The site on GSK3-beta interaction protein poses a problem of mixed chemistry. Helix, strand and loop meet in one patch, placing acidic and basic side chains beside hydrophobic ones, and a binder has to cover the nonpolar surface without stranding the charges. The binder here is a nanobody. Structures and effects on binding alike come from computation, not measurement, and may be mistaken.

Target sequence: MDSPDLLWEEEARAVILDVQAHVKEIGISPILHSTNSRVYLNLTTLECQPFTVELSSAGFRTVAKKYNSIDDEAGTYFDTPYALLTVLSPAFPGSFADLLRRKLEGINNDHGSCSGE

Starting nanobody: DVQLVESGGGLVHPGGSLRLSCAASGRTSYLAGMGWFRQAPGKDREFVAAILLNGGNTYYADSVQGRFTISRDNDKNSVYLQMNSLKPEDTAVYYCAARYLYSLNFREETFDYWGRGTQVTVSS

Predicted structure:
């Protein structure tokens, strides 16, 4: 029988696959280990802003404005990763809409990355 | 937690070839990228090559482009570095690295797990 926290890690992987083209970076935190009630994601928006995001039955919320961290300024909960990213990333809604349009037309795309320079 | 074990290093003459292997074990199902870095004596560790495990795209440092090829074995959680046309300046300890982060930024700070390294020496 698999560990109880595999549910949240599998949910996190699905989220990553859904939105990875619309963020600069995203991945499960190697430091903030998942539990049977939550998982933590590191993500950097298209505007190059980093966050730690908690995913649980309560939804998605930021828990820090840097990777692998939980601080006192936890954000509000959102029901979907799209709702969270719409607030965090002004460029996200347009990127997501453009990808959906391109998939209906059968056209692939390329996205840039944040340089640490 | 992920453990990485490199193999395949050794001594070769200039123009020769070597194939490095890196086997990953542990919590490998969440890995999003693996790659190779190297460190020559007295120099900083530098990026060599990476492969994104979601999709298989590969990336190379300019100094090795066209001579080195990174690849993976889908069934074994292993990556390989085929090094052809080796030069003395390729002499270094080669490190396998892995991360959960999906990113096109290949700075060493973005990699979470590191092997102990394997020596490659290119000498006449």
């Amino acid at each position: 029988m698999d560990s109880p926290d595999l549910l949240w890690e599998e949910e996190a992987r699905a989220v990553i696959l859904d939105v990875q083209a619309h963020v600069k970076e995203i991945g499960i935190s190697p430091i903030l280990h998942s539990t049977n009630s939550r998982v933590y994601l590191n993500l950097t928006t298209l505007e190059c802003q980093p966050f730690t995001v908690e995913l649980s039955s309560a939804g998605f919320r930021t828990v820090a404005k840097k990777y692998n961290s939980i601080d006192d300024e936890a954000g509000t909960y959102f029901d979907t990763p799209y709702a969270l990213l719409t607030v965090l990333s002004p460029a996200f809604p347009g990127s997501f809409a453009d990808l959906l349009r391109r998939k209906l037309e059968g056209i692939n795309n390329d996205h840039g990355s944040c340089s640490g320079e | 937690d992920v453990q990485l074990v490199e193999s395949g290093g050794g001594l070769v003459h200039p123009g020769g070839s070597l194939r490095l292997s890196c086997a990953a074990s542990g919590r490998t199902s969440y890995l999003a990228g693996m790659g190779w870095f190297r460190q020559a004596p007295g120099k900083d560790r530098e990026f060599v090559a990476a492969i994104l495990l979601n999709g298989g795209n590969t990336y190379y440092a300019d100094s090795v482009q066209g001579r080195f090829t990174i690849s993976r074995d889908n069934d074994k959680n292993s990556v390989y570095l085929q090094m052809n046309s080796l030069k003395p300046e390729d002499t270094a300890v080669y490190y396998c690295a892995a991360r959960y982060l999906y990113s096109l930024n290949f700075r060493e700070e973005t990699f979470d797990y590191w092997g102990r390294g394997t020596q490659v020496t290119v000498s006449s």

Numbering is sequential along each chain, without an antibody scheme. Every substitution is in the binder, and each step is compared with the parent sequence, the best design up to that point.

## Step 1: R27S

R27, in CDR1, forms a salt bridge with E9 on a target helix. Replacing it with serine gives a predicted loss, so arginine stays. S27 finds no lasting partner, and new packing between binder L104 and target H111 does not compensate. The missing charge pair is the likely cost.

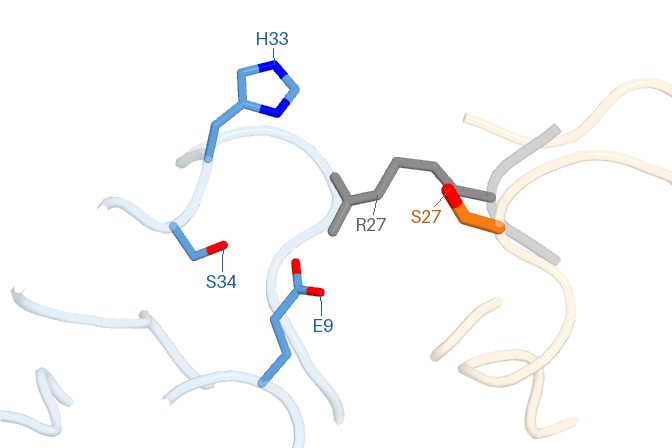
R27S near target E9, H33 and S34, with the old side chain in gray, the new one in orange and target residues in blue. These views use one predicted model apiece and draw its polar contacts as dashes; the discussion ignores those that don't recur across predictions.

## Step 2: S103Y

Tyrosine replaces S103 of CDR3, which sits against E25 on a target strand and hydrogen-bonds to it. The variant underperforms badly in silico and is dropped. It cannot be placed reliably on the target, perhaps because a ring does not fit where a small hydroxyl meets the carboxylate.

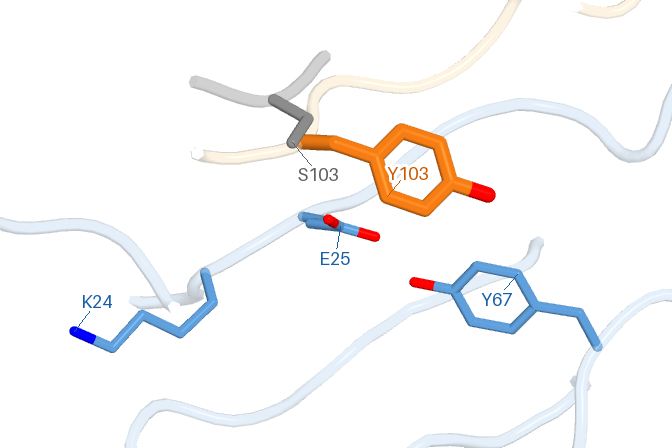
S103Y overlaid on the parent's pose, with target K24, E25 and Y67.

## Step 3: L101D

L101 of CDR3, nestled against target E25, I26 and Y67, becomes aspartate. The predicted loss is large, and leucine is kept. No dependable binding geometry emerges. Aspartate plausibly costs twice, removing hydrophobic surface and bringing a negative charge next to target E25.

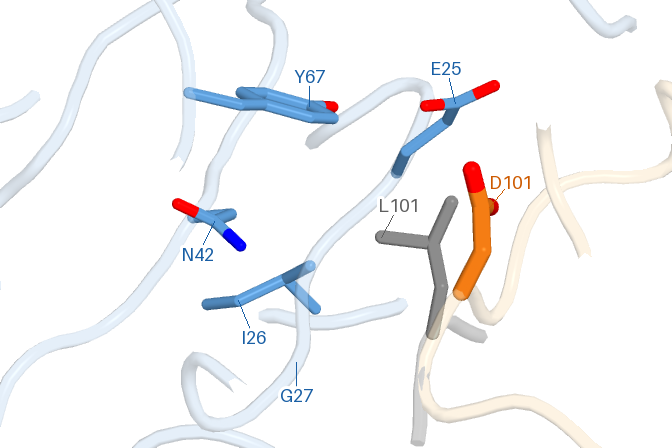
L101D overlaid on the parent's pose, with target E25, I26, G27, N42 and Y67.

## Step 4: Y100R

The ring of Y100, in CDR3, lies against target I28 and P30. With arginine there, the design falls far behind in silico and is set aside. Its position on the target is uncertain, but a flexible, charged side chain is probably a poor cover for these nonpolar residues.

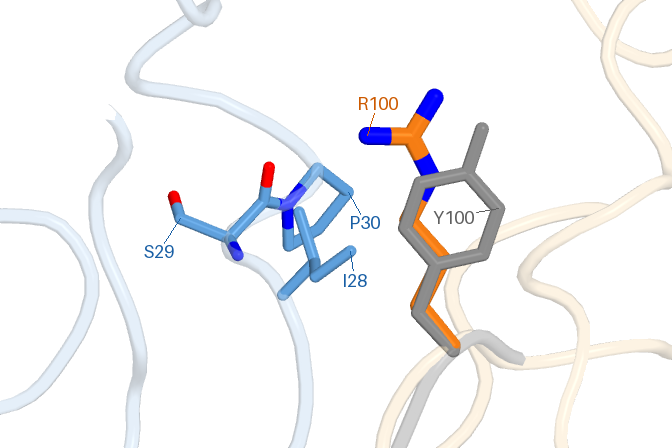
Y100R overlaid on the parent's pose, with target I28, S29 and P30.

## Step 5: Y30S

Y30 of CDR1 rests on target L6, E9, R13 and I28 and hydrogen-bonds to E9. Shrinking it to serine brings a predicted gain, and Y30S enters the parent sequence. S30 keeps the hydrogen bond but gives up the packing. The contacts alone do not explain the gain; possibly a smaller residue lets the loop settle with less strain.

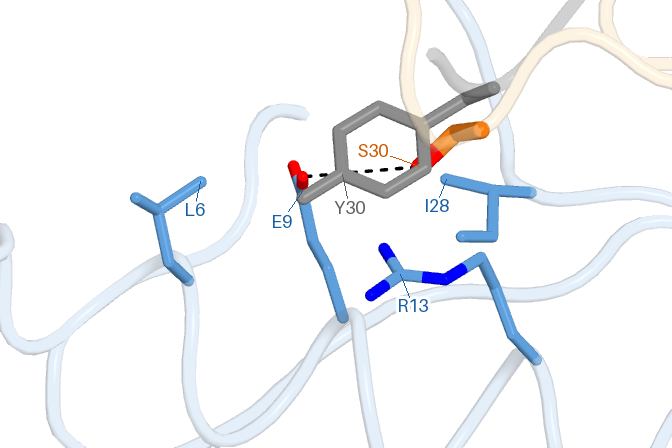
Y30S with target L6, E9, R13 and I28.

## Step 6: S30Q, N54Y, Y100Q

Each CDR receives a substitution. In the parent sequence, S30 hydrogen-bonds to target E9, N54 of CDR2 touches target L17 and hydrogen-bonds to Q20, and Y100 covers target I28 and P30. Together the changes produce a large predicted loss, and none is retained. The complex has no trustworthy arrangement. Losing the ring at binder position 100 is a suspect, given step 4, but the effects cannot be separated.

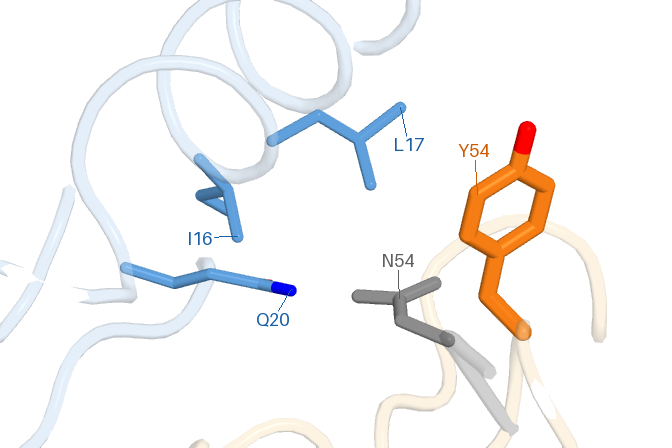
N54Y overlaid on the parent's pose, with target I16, L17 and Q20.

## Step 7: R107N

Asparagine replaces R107, a CDR3 residue that only grazes S115 and G116 near the target's C-terminus. This variant outperforms the parent sequence in silico and takes its place. N107 makes no persistent contact with the target, so the interface offers no clear explanation.

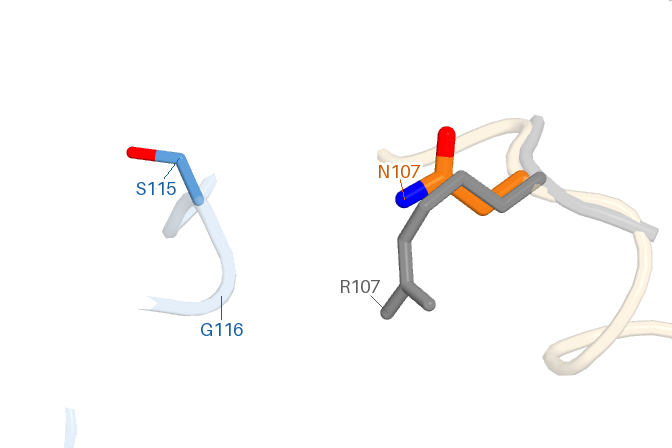
R107N with target S115 and G116.

## Step 8: S29Q

Binder S29, in CDR1, just brushes target R13. Lengthening it to glutamine leaves the prediction essentially unchanged, and serine stays. Q29 does reach target R13 with a hydrogen bond, but that may only repay the cost of displacing water and ordering a flexible side chain.

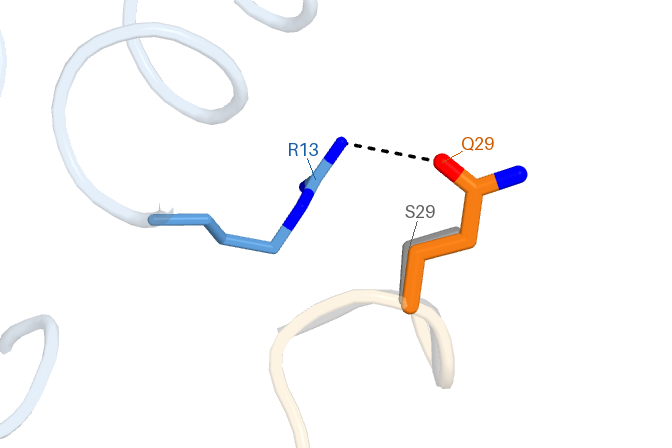
S29Q with target R13.

## Step 9: D112N

D112 of CDR3 leans on target P30 and is exchanged for its neutral amide. A large predicted loss follows, so aspartate remains. N112 still meets the proline, while binder S30 loses a hydrogen bond to target R13 that it makes in the current parent sequence. The local contacts do not account for so large an effect; the charge may help organize the binder's loops.

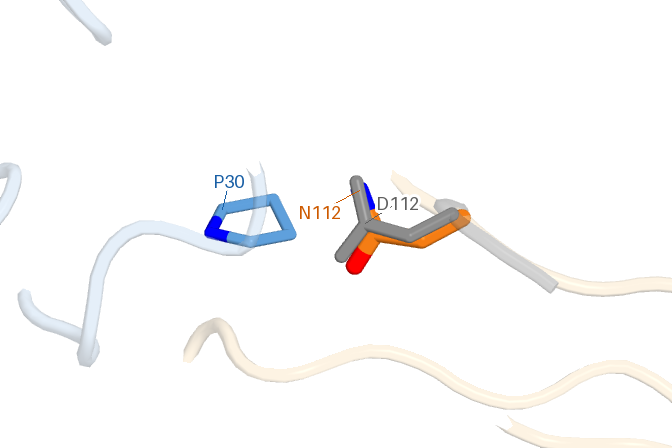
D112N with target P30.

## Step 10: S103Y

Tyrosine now replaces S103 in a background carrying Y30S and R107N, where the serine still touches and hydrogen-bonds to target E25. The design underperforms by a wide margin in silico and is discarded. As in step 2, no reliable placement results, which strengthens the inference that room here is limited.

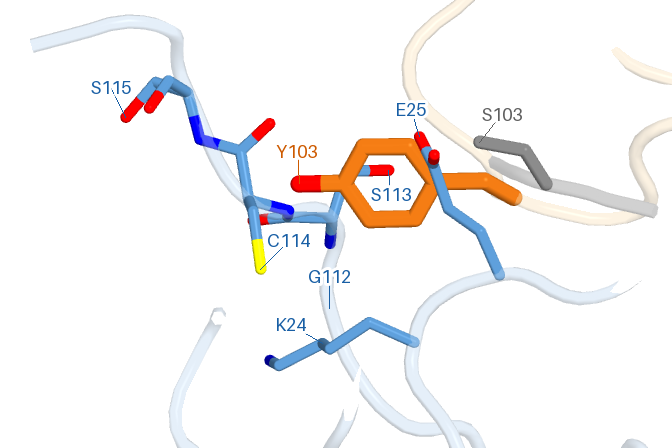
S103Y overlaid on the parent's pose, with target K24, E25 and G112 through S115.

## Step 11: Y100F

This substitution removes the hydroxyl from Y100, which contacts target I28 and P30. The variant runs about level in silico, and the parent sequence keeps tyrosine. F100 covers the same residues. Read alongside step 4, this suggests that the ring matters and the hydroxyl is dispensable, although binder S30 does lose its hydrogen bond to target R13.

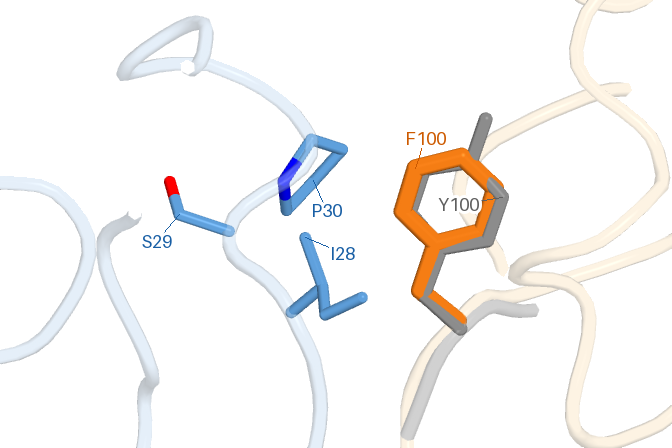
Y100F with target I28, S29 and P30.

## Step 12: R27T

Threonine takes the place of R27, the salt-bridge partner of target E9. The result is a steep predicted loss, and arginine is retained. T27 holds no stable contact, and binder S30 loses its hydrogen bonds to target E9 and R13. Like serine, threonine probably lacks the reach and charge to anchor CDR1 on the helix.

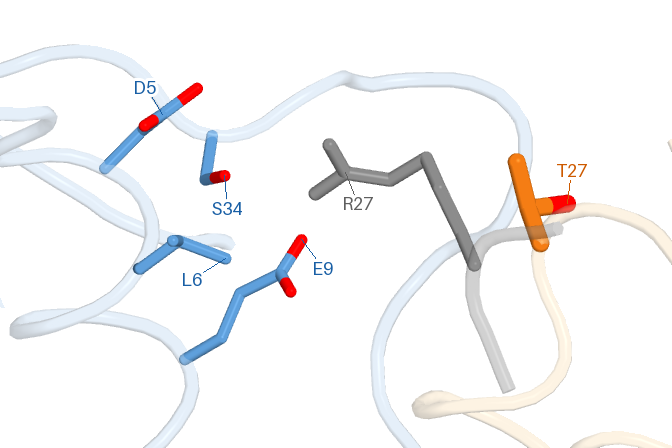
R27T with target D5, L6, E9 and S34.

## Step 13: S30Y

S30, hydrogen-bonded to target E9 and R13, reverts to tyrosine. The reversion underperforms in silico, leaving serine in place. Y30 bonds to target E9 and lies against E9, R13 and I28, but binder Y102 loses its packing with target I26. A bulky residue in CDR1 may therefore disturb the seating of CDR3.

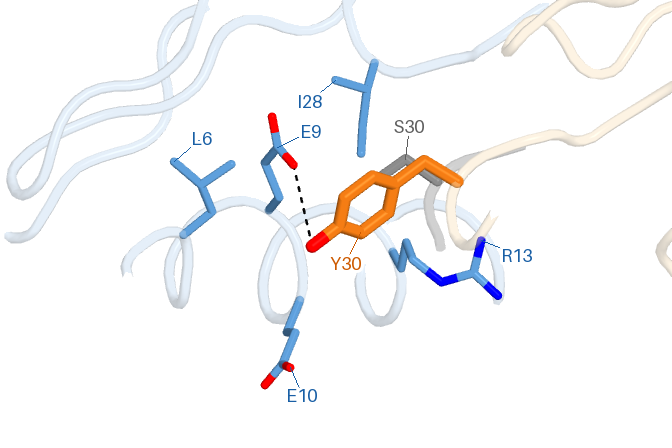
S30Y with target L6, E9, E10, R13 and I28.

## Step 14: Y102L, S103R, L104F

Three neighbors in CDR3 change. Y102 lies against target Q20 and I26 and shares a backbone-to-backbone hydrogen bond with I26, S103 bonds to target E25, and L104 has no regular partner. The predicted loss is large, and the parent sequence stands. No binding mode is well defined. Arginine could in principle pair with target E25, but its bulk may interfere, as tyrosine's seems to; either other substitution could also be responsible.

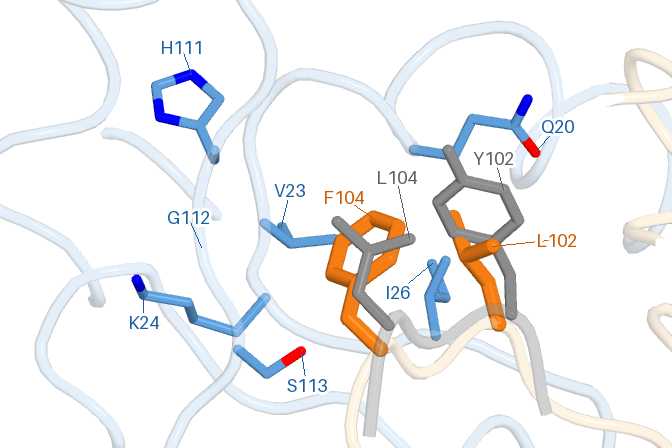
L104F and Y102L overlaid on the parent's pose, with target residues including Q20, K24, I26 and H111.

## Step 15: S30Y, S103N, L104I

Before these substitutions, S30 hydrogen-bonds to target E9 and R13, S103 bonds to target E25, and L104 makes no sustained contact. In silico the combination greatly underperforms, and it is not carried forward.

The binder shifts on the target. Y30 now meets target I28 and P30, N103 keeps its hold on target E25, and I104 skims target K24 and N109 through H111. Binder R27 trades its salt bridge for a hydrogen bond to the backbone of target P30. Binder N54 leaves target L17 and Q20 for the backbone of R13, and the backbone of binder S29 also bonds to that arginine. The new bonds apparently do not repay what is lost, though no single substitution can be blamed.

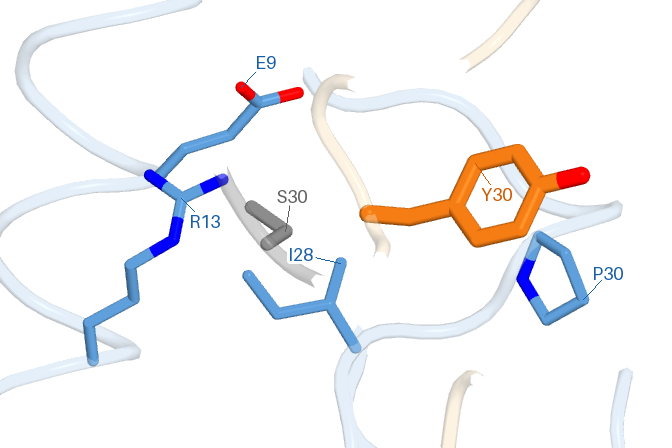
S30Y with target E9, R13, I28 and P30.

## Step 16: S29K, A32Q, N54E

In CDR1, S29 lightly touches target R13 and A32 has no consistent partner; in CDR2, N54 rests on target L17 and hydrogen-bonds to Q20. Changing all three yields a predicted gain, and all are adopted. The new contacts are faint: K29 with target R13, Q32 with target I16 and Q20, and E54 with target L17. They do not explain the gain, which belongs to the set as a whole.

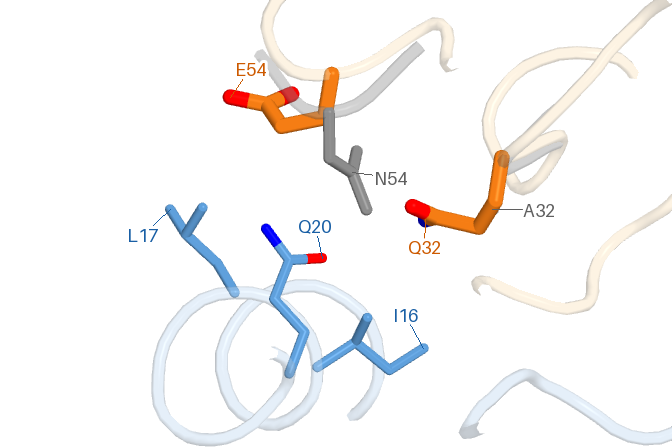
N54E and A32Q with target I16, L17 and Q20.

## The resulting design

The best design overall comes from step 16 and carries S29K, Y30S, A32Q, N54E and R107N. It far outperforms the starting nanobody in silico, and its interface is predicted with confidence.

Final sequence: DVQLVESGGGLVHPGGSLRLSCAASGRTKSLQGMGWFRQAPGKDREFVAAILLEGGNTYYADSVQGRFTISRDNDKNSVYLQMNSLKPEDTAVYYCAARYLYSLNFNEETFDYWGRGTQVTVSS

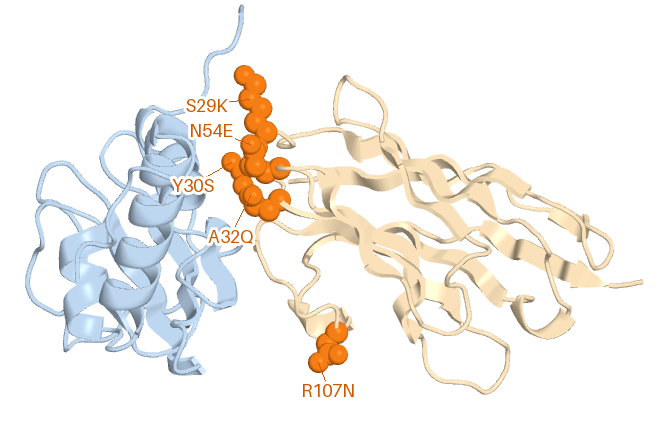
The whole final complex, with the target in pale blue, the binder in pale orange and side chains that differ from the start as orange spheres.

## What this target wants

The predictions favor a CDR3 that follows the target's strand around E25 to I28. That means an aromatic ring at binder position 100 over target I28 and P30, hydrophobic leucine at 101 against target E25, I26 and Y67, and a small hydrogen-bonding serine at 103 facing target E25. Binder Y102 adds packing and a backbone bond to target I26, though its side chain is never tested alone. At binder position 112, aspartate is strongly preferred to asparagine.

In CDR1, the predictions favor arginine at 27 to pair with target E9, and serine over tyrosine at 30, where it hydrogen-bonds to target R13 in the final complex. At the margins they favor binder N107 and, as a group, K29, Q32 and E54, for reasons that remain unclear.

The choices to avoid in the binder, on these predictions, are charged residues at 100 or 101, bulk at 103, short neutral residues at 27 and loss of the charge at 112. Extra contacts at 29 or 30 are no assurance of stronger predicted binding.